# Substitutions in a nanobody designed against a Streptomyces DUF6881 domain-containing protein

Target sequence: MERAKFVEYWKVDWLHDFQNEPTRFYSEIGHDGYEVRKIQHYRDGRRLKADEFHESAEIGLSEIPVGAIEDVASQPDFAACLINREEFEQAWQSASWSTGVSGSPSKET

Starting nanobody (VHH) sequence: EVQLVESGGGLVQPGGSLTLSCAASGSTSNLGSMAWYRQAPGKKRELVAGIKIRGKTAYMDSVKGRFTISRDNAKNSVYLQMNSLRAEDTAVYYCAARVFFGVYSRMYWGQGTLVTVSS

Backbone model:
């Protein structure tokens, strides 16, 4: 059986006082350990999303394997848990593409 | 913690060329994309060009065909070759780098290097 391969969905909260950095992340992690979709929530209420065709300087997919969720969850300023696809998709539907062209691949549709 | 040091700025005539360089040092094992931004007096900082660790690039429209971004991952360095320079390219140019901590990241910024395009 060739399933979507052990896809994981992460929710990560980052506790900090920076004004312009995200406070929550949702990630879809493919079978090779790389992100295939990402959502970032900001302190000002913005919710940005990215995939391999829609990235910017503000939000981009991890360029390294993301590792184990336990490594993130063990850090004192972070809370992390697995979520199901339904919760990820709800967050995805409520997020917006970045409107800037910054850092995006120079690819057409 | 990551430190970025830019170099290569200066005064150049219209139509001239410059190469900007930026080296990242410190905790660079999870270094991702690097980029050049610029800010002219009275204007907002804007992305000029970006490059991912695996080499994919993006450029603002007004510099396409004139500027080329490249990187050397062994040196954690990024370069901006600027050709056919125009007066509107005058700005302080900032190196930026994104460092990943799992699924999240933080941007680090250099101090900037001034490029002046003038007769």
């Amino acid at each position: 059986m060739e399933r979507a391969k052990f896809v994981e969905y992460w929710k990560v909260d980052w506790l900090h006082d920076f004004q312009n950095e995200p406070t929550r992340f949702y990630s879809e992690i493919g079978h090779d350990g790389y992100e295939v979709r990402k959502i970032q929530h900001y302190r000002d209420g913005r919710r940005l999303k990215a995939d391999e065709f829609h990235e910017s300087a503000e939000i981009g997919l991890s360029e390294i394997p993301v590792g184990a969720i336990e490594d993130v969850a063990s850090q004192p300023d972070f809370a992390a848990c697995l979520i199901n696809r339904e919760e990820f998709e709800q967050a995805w539907q409520s997020a917006s593409w970045s409107t800037g062209v910054s850092g995006s691949p120079s690819k057409e549709t | 913690e990551v430190q970025l040091v830019e170099s290569g700025g200066g005064l150049v005539q219209p139509g001239g060329s410059l190469t900007l360089s930026c080296a990242a040092s410190g905790s660079t094992s999870n270094l991702g994309s690097m980029a050049w931004y610029r800010q002219a007096p009275g204007k907002k900082r804007e992305l000029v060009a970006g490059i991912k660790i695996r080499g994919k690039t993006a450029y603002m429209d007004s510099v396409k065909g004139r500027f080329t971004i490249s990187r050397d991952n062994a040196k954690n360095s990024v370069y901006l070759q600027m050709n056919s320079l125009r007066a509107e390219d005058t700005a302080v140019y900032y190196c930026a780098a994104r460092v990943f901590f799992g699924v999240y990241s933080r941007m680090y910024w250099g101090q900037g290097t001034l490029v002046t395009v003038s007769s």

At the starting site, the target's Leu61–Ile64 loop meets all three complementarity-determining regions (CDRs) of the nanobody. Nearby, target strands present the hydrophobic residues Trp10, Val12, Phe25 and Phe78 to CDR3. Numbering is sequential along each chain rather than by an antibody scheme.

All structures and binding changes described here are computed, not measured. Each variant is built on and compared with the reference, the best design so far.

## 1. Aspartate in place of Val103

Introduced into CDR3, aspartate in place of Val103 is a large setback for predicted binding. The valine lies against target Trp10, Val12, Ser27, Glu35 and Val66, and its backbone hydrogen-bonds to Lys38. With aspartate, no reliable complex is obtained. Burying a carboxylate among nonpolar side chains, close to the acidic Glu35, is probably costly.

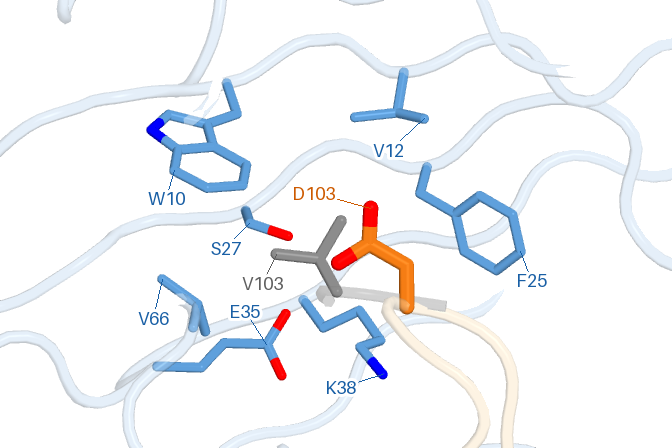
Aspartate (orange) in place of binder Val103 (gray), with target residues including Trp10, Val12, Glu35 and Val66 in blue. The close-ups each come from a single predicted structure, whose polar contacts are dashed; a bond that most other predictions lack is treated as absent in the text.

## 2. Asparagine in place of Ser105

For asparagine in place of Ser105, the takeaway is that predicted binding holds about steady. This CDR3 serine has no persistent target contact, whereas the longer amide reaches the backbone of target Gly60. The new hydrogen bond may simply replace one with water. The starting design remains the reference.

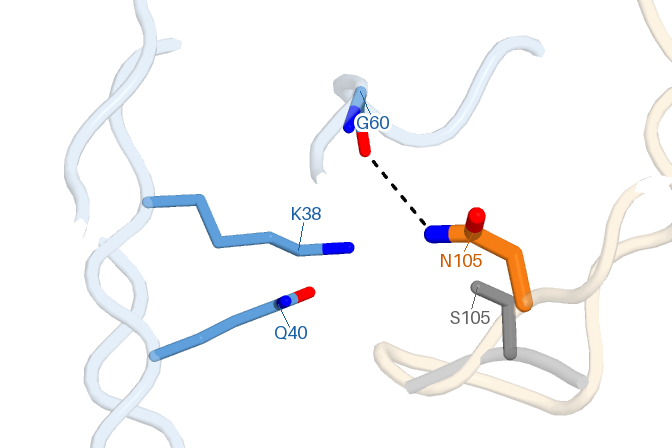
Asparagine in place of binder Ser105, with target Lys38, Gln40 and Gly60.

## 3. Asparagine in place of Arg98, tryptophan in place of Tyr104

Once asparagine replaces Arg98 and tryptophan replaces Tyr104, affinity is expected to be lower. In the reference CDR3, the arginine hydrogen-bonds to the backbone of target Ala57, while the tyrosine rests on target Phe25 and Phe78 and bonds to Gln75. The variant cannot be placed with confidence, and the effects of its two substitutions cannot be separated.

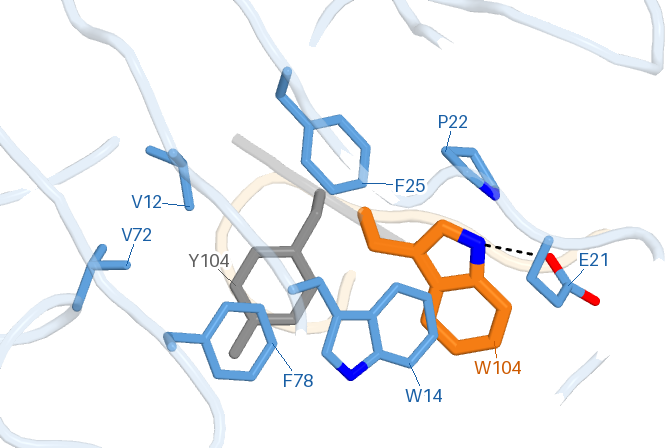
Tryptophan in place of binder Tyr104, with target residues including Trp14, Phe25 and Phe78.

## 4. Aspartate in place of Gly102

In this binder, aspartate in place of Gly102 is a roughly neutral change for modelled binding. The CDR3 glycine only grazes target Ser62 and Val66. Aspartate meets target Val72 as the nanobody shifts, so the position appears to have room for a side chain, even a charged one. The substitution is not retained.

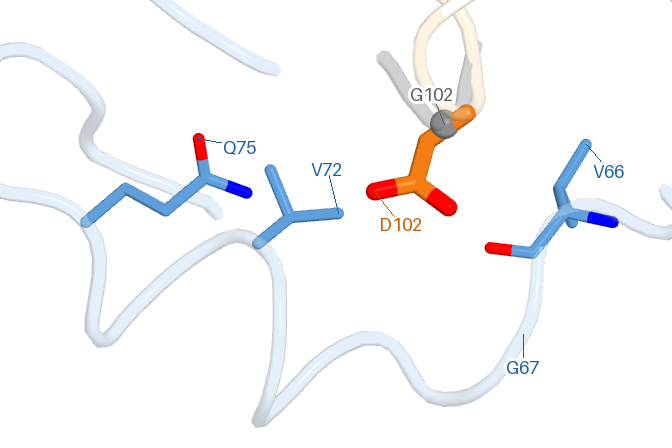
Aspartate in place of binder Gly102, with target Val66, Gly67, Val72 and Gln75.

## 5. Threonine in place of Ser33

The result for threonine in place of Ser33, in CDR1, is that predicted binding improves. Threonine keeps the backbone hydrogen bond to target Glu63, adds a second bond to it and contacts target Pro105. Its methyl branch may orient the hydroxyl while supplying nonpolar surface. The nanobody also moves: its Tyr37 reaches target Ser102, its Tyr104 reaches target Pro22, and its Val103 leaves target Trp10. This variant becomes the reference.

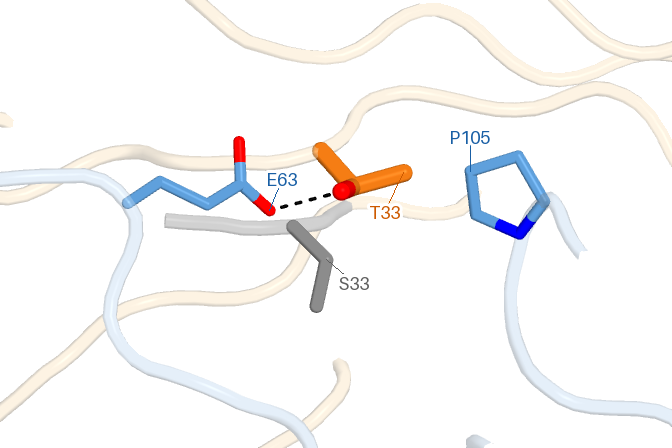
Threonine in place of binder Ser33, with target Glu63 and Pro105.

## 6. Valine in place of Ile51

With valine in place of Ile51, computed affinity is essentially unchanged. The CDR2 isoleucine only brushes target Pro105, and the shorter valine makes no lasting contact, which suggests there is little to lose here. Isoleucine stays.

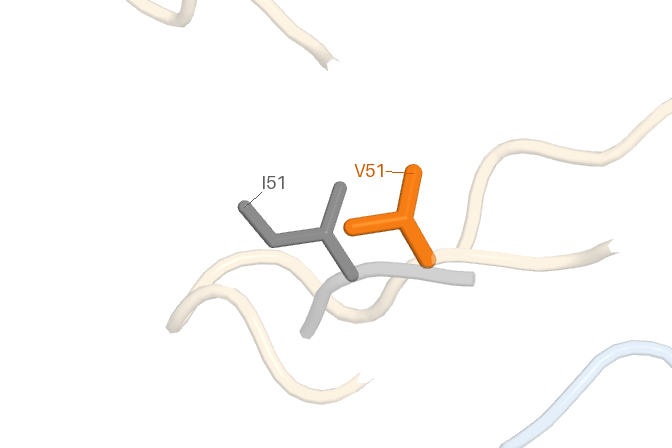
Valine in place of binder Ile51, with no target residue close enough to be drawn.

## 7. Glycine in place of Tyr104, leucine in place of Met107

Introduced together into CDR3, glycine in place of Tyr104 and leucine in place of Met107 are a setback for predicted binding. The reference tyrosine contacts target Trp14, Glu21, Pro22 and Phe25 and hydrogen-bonds to Glu21, whereas glycine scarcely reaches Phe25. Methionine lies against target Ala57 and Gly103, but leucine only skims Ala57.

The nanobody resettles, bringing its Asn30, Phe101 and Val103 against target Ile64, Trp14 and Trp10, respectively, without making up the loss. The missing aromatic ring is a plausible cause, although neither substitution is tested alone.

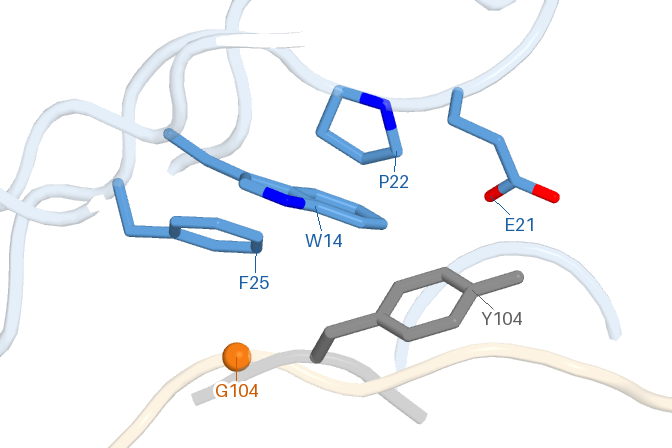
Glycine in place of binder Tyr104, with target Trp14, Glu21, Pro22 and Phe25.

## 8. Threonine in place of Phe100

For threonine in place of Phe100, modelled binding holds roughly steady. The CDR3 ring spans target Leu61, Ser62 and Glu63, while threonine keeps only a faint contact with Ser62. Binder Tyr37 also leaves target Ser102, but binder Val103 regains target Trp10, which may partly compensate. The contacts do not fully explain this tolerance, and the reference keeps phenylalanine.

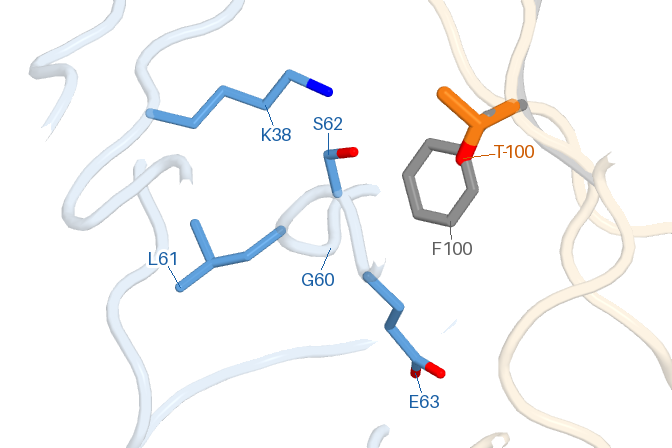
Threonine in place of binder Phe100, with target residues including Leu61, Ser62 and Glu63.

## 9. Isoleucine in place of Asn30, lysine in place of Met107

Once isoleucine replaces Asn30 in CDR1 and lysine replaces Met107 in CDR3, predicted affinity is lower. The asparagine lightly touches target Ile64, and the methionine covers target Ala57 and Gly103. No dependable arrangement emerges for the variant. A charge may suit that small nonpolar patch poorly, but the isoleucine could also be responsible.

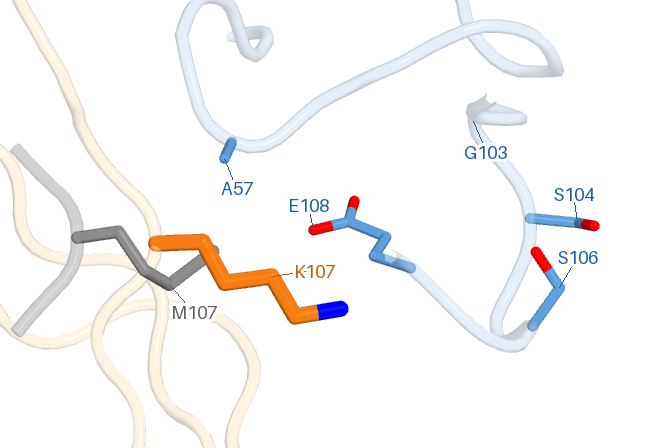
Lysine in place of binder Met107, with target residues including Ala57, Gly103 and Glu108.

## 10. Asparagine in place of Thr33

Introduced into CDR1, asparagine in place of Thr33 sets computed binding back. The backbone hydrogen bond to target Glu63 survives, but the second bond and the contact with target Pro105 disappear as the nanobody shifts. Since serine also lacks both, polarity alone seems insufficient, and threonine's branched shape probably matters.

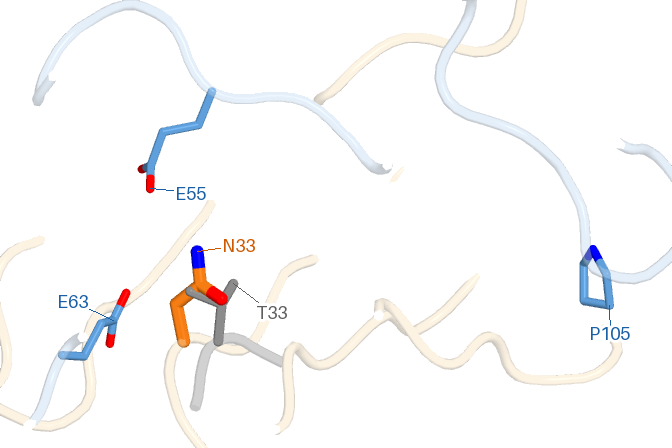
Asparagine in place of binder Thr33, with target Glu55, Glu63 and Pro105.

## 11. Histidine in place of Tyr59, serine in place of Gly102

The finding for histidine in place of Tyr59 with serine in place of Gly102 is that predicted binding improves. Neither residue at CDR2 position 59 holds a target contact, whereas the new CDR3 serine hydrogen-bonds to the backbone of target Val66. Binder Asn30 and Phe100 gain contact with target Ile64, and binder Val103 with target Trp10, while binder Tyr104 releases target Glu21 and Pro22. Serine has the more visible role, but its contribution is not isolated. Both substitutions enter the reference.

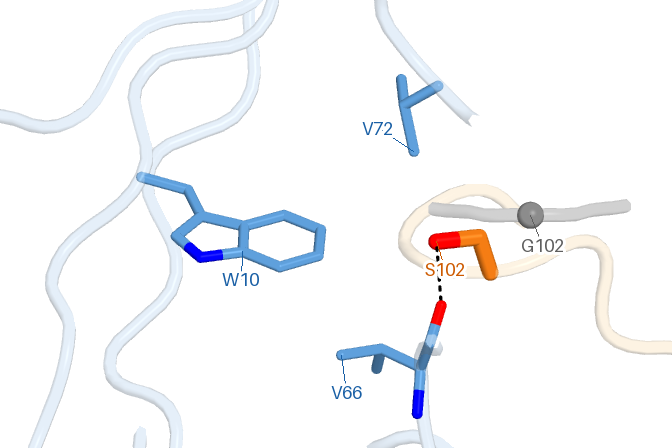
Serine in place of binder Gly102, with target Trp10, Val66 and Val72.

## 12. Phenylalanine in place of Ala58, histidine in place of Arg98

With phenylalanine in place of Ala58 and histidine in place of Arg98, affinity is expected to be much lower. The CDR2 alanine sits against target Pro105, and the arginine lies along target Ala57, bonding to the backbones of Ser56 and Ala57. The variant yields no trustworthy complex. Either ring might crowd its surroundings, but the cause is unresolved.

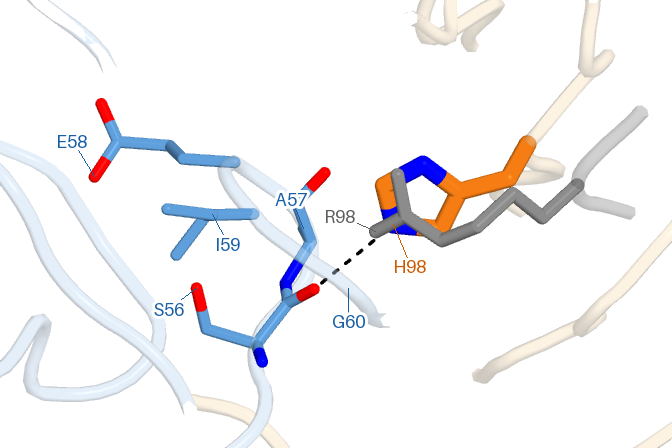
Histidine in place of binder Arg98, with target Ser56 through Gly60.

## 13. Lysine in place of Phe100

In this binder, lysine in place of Phe100 is a major setback for modelled binding. Phenylalanine covers target Leu61 through Ile64, and with lysine the nanobody has no well-defined placement. Because threonine is tolerated in an earlier reference, losing the ring is unlikely to be the whole explanation. The cost of burying a positive charge is a likelier cause.

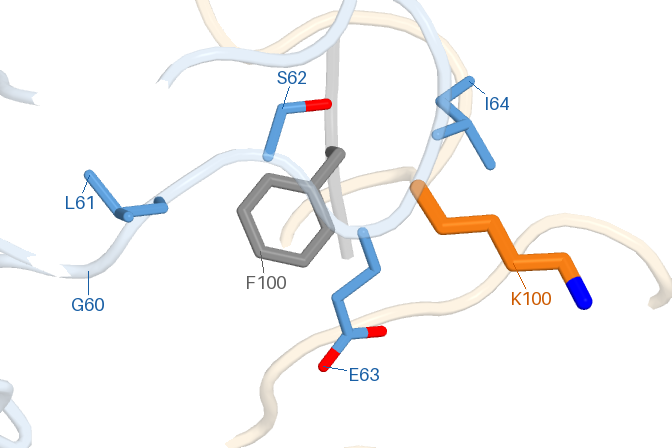
Lysine in place of binder Phe100, with target Gly60 through Ile64.

## 14. Threonine in place of Arg98, tyrosine in place of Val103

For threonine in place of Arg98 with tyrosine in place of Val103, predicted binding deteriorates sharply. The arginine bonds to target Ser56 and Ala57, while the valine nestles among target Trp10, Val12, Phe25 and Val66, its backbone bonded to Lys38. No convincing complex results. Tyrosine may be too large for this pocket, although the paired change prevents a firm assignment.

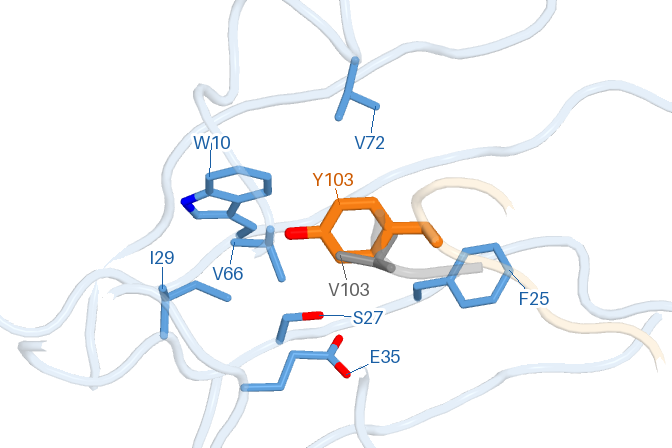
Tyrosine in place of binder Val103, with target residues including Trp10, Phe25 and Val66.

## 15. Isoleucine in place of Arg98

Once isoleucine stands in place of Arg98, computed affinity is higher. The hydrogen bonds to the backbones of target Ser56 and Ala57 are lost, and isoleucine makes no consistent target contact. As the nanobody repositions, its Ser102 settles against target Val66 and its Tyr104 bonds to target Gln75. Binder Tyr37, Tyr104 and Met107 leave target Val101, Trp14 and Ala57, respectively.

The local contacts do not explain the gain, which may reflect how CDR3 is seated. Arginine is evidently dispensable, so its loss alone is unlikely to account for variants 3, 12 and 14. Isoleucine is carried forward.

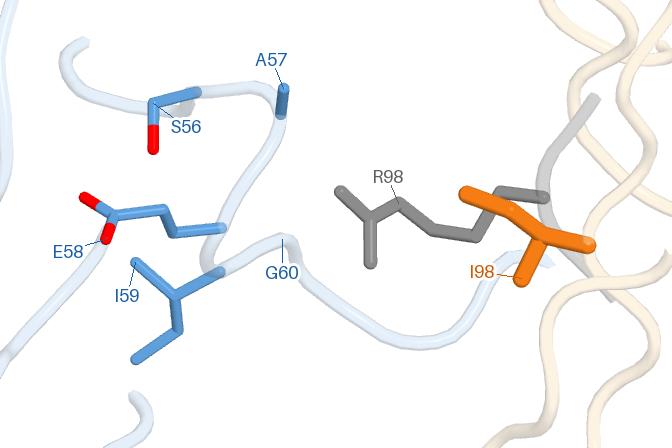
Isoleucine in place of binder Arg98, with target Ser56 through Gly60.

## 16. Tryptophan in place of Phe100

Introduced into CDR3, tryptophan in place of Phe100 is an improvement for predicted binding. The reference phenylalanine contacts target Ser62, Glu63 and Ile64. Tryptophan extends this coverage to Leu61 and hydrogen-bonds to Glu63. An indole offers a broad face and an uncharged hydrogen-bond donor, which probably suits this partly nonpolar, partly acidic loop. The gain comes despite binder Val103 leaving target Val12 and Phe25, and binder Tyr104 losing its bond to target Gln75. Tryptophan is retained.

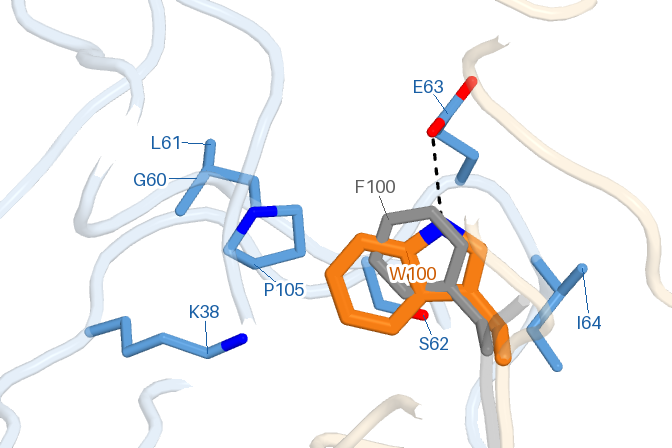
Tryptophan in place of binder Phe100, with target residues including Leu61, Ser62, Glu63 and Ile64.

## The final design and what the target favors

Variant 16 is the best design overall, with a confidently modelled interface and far better predicted binding than the start. It carries Thr33, His59, Ile98, Trp100 and Ser102.

Final sequence: EVQLVESGGGLVQPGGSLTLSCAASGSTSNLGTMAWYRQAPGKKRELVAGIKIRGKTAHMDSVKGRFTISRDNAKNSVYLQMNSLRAEDTAVYYCAAIVWFSVYSRMYWGQGTLVTVSS

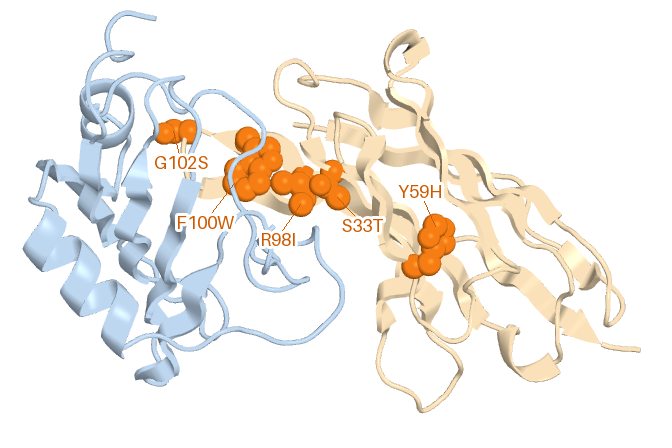
The final complex, with the target in pale blue, the nanobody in pale orange and the side chains that differ from the start as orange spheres.

The predictions favor a binder that surrounds target Glu63 and covers its loop. Threonine is preferred to serine or asparagine at binder position 33, and tryptophan to phenylalanine at 100, and both preferred residues hydrogen-bond to that glutamate. Binder Ile53 adds a backbone bond to it, Lys52 forms a salt bridge with target Glu55, and Asn30 rests on target Ile64, although none of these three is varied alone.

Along the rest of CDR3, the favored arrangement has a small hydrogen-bonding residue at 102 beside target Val66, a compact nonpolar residue at 103 against target Trp10 and Val66, and an aromatic ring at 104 on target Phe25 and Phe78. Isoleucine is preferred to arginine at 98 and touches target Pro105 in the final complex, where binder Met107 meets target Ser106 and Lys107.

The clearest changes to avoid are aspartate at 103 and lysine at 100, both of which put a charge into a packed position. Tyrosine at 103, phenylalanine at 58 and replacements of Tyr104 or Met107 are also suspect, though only from paired substitutions. Overall, the predictions favor side chains matched to the local shape and polarity, and an added hydrogen bond does not by itself ensure a gain.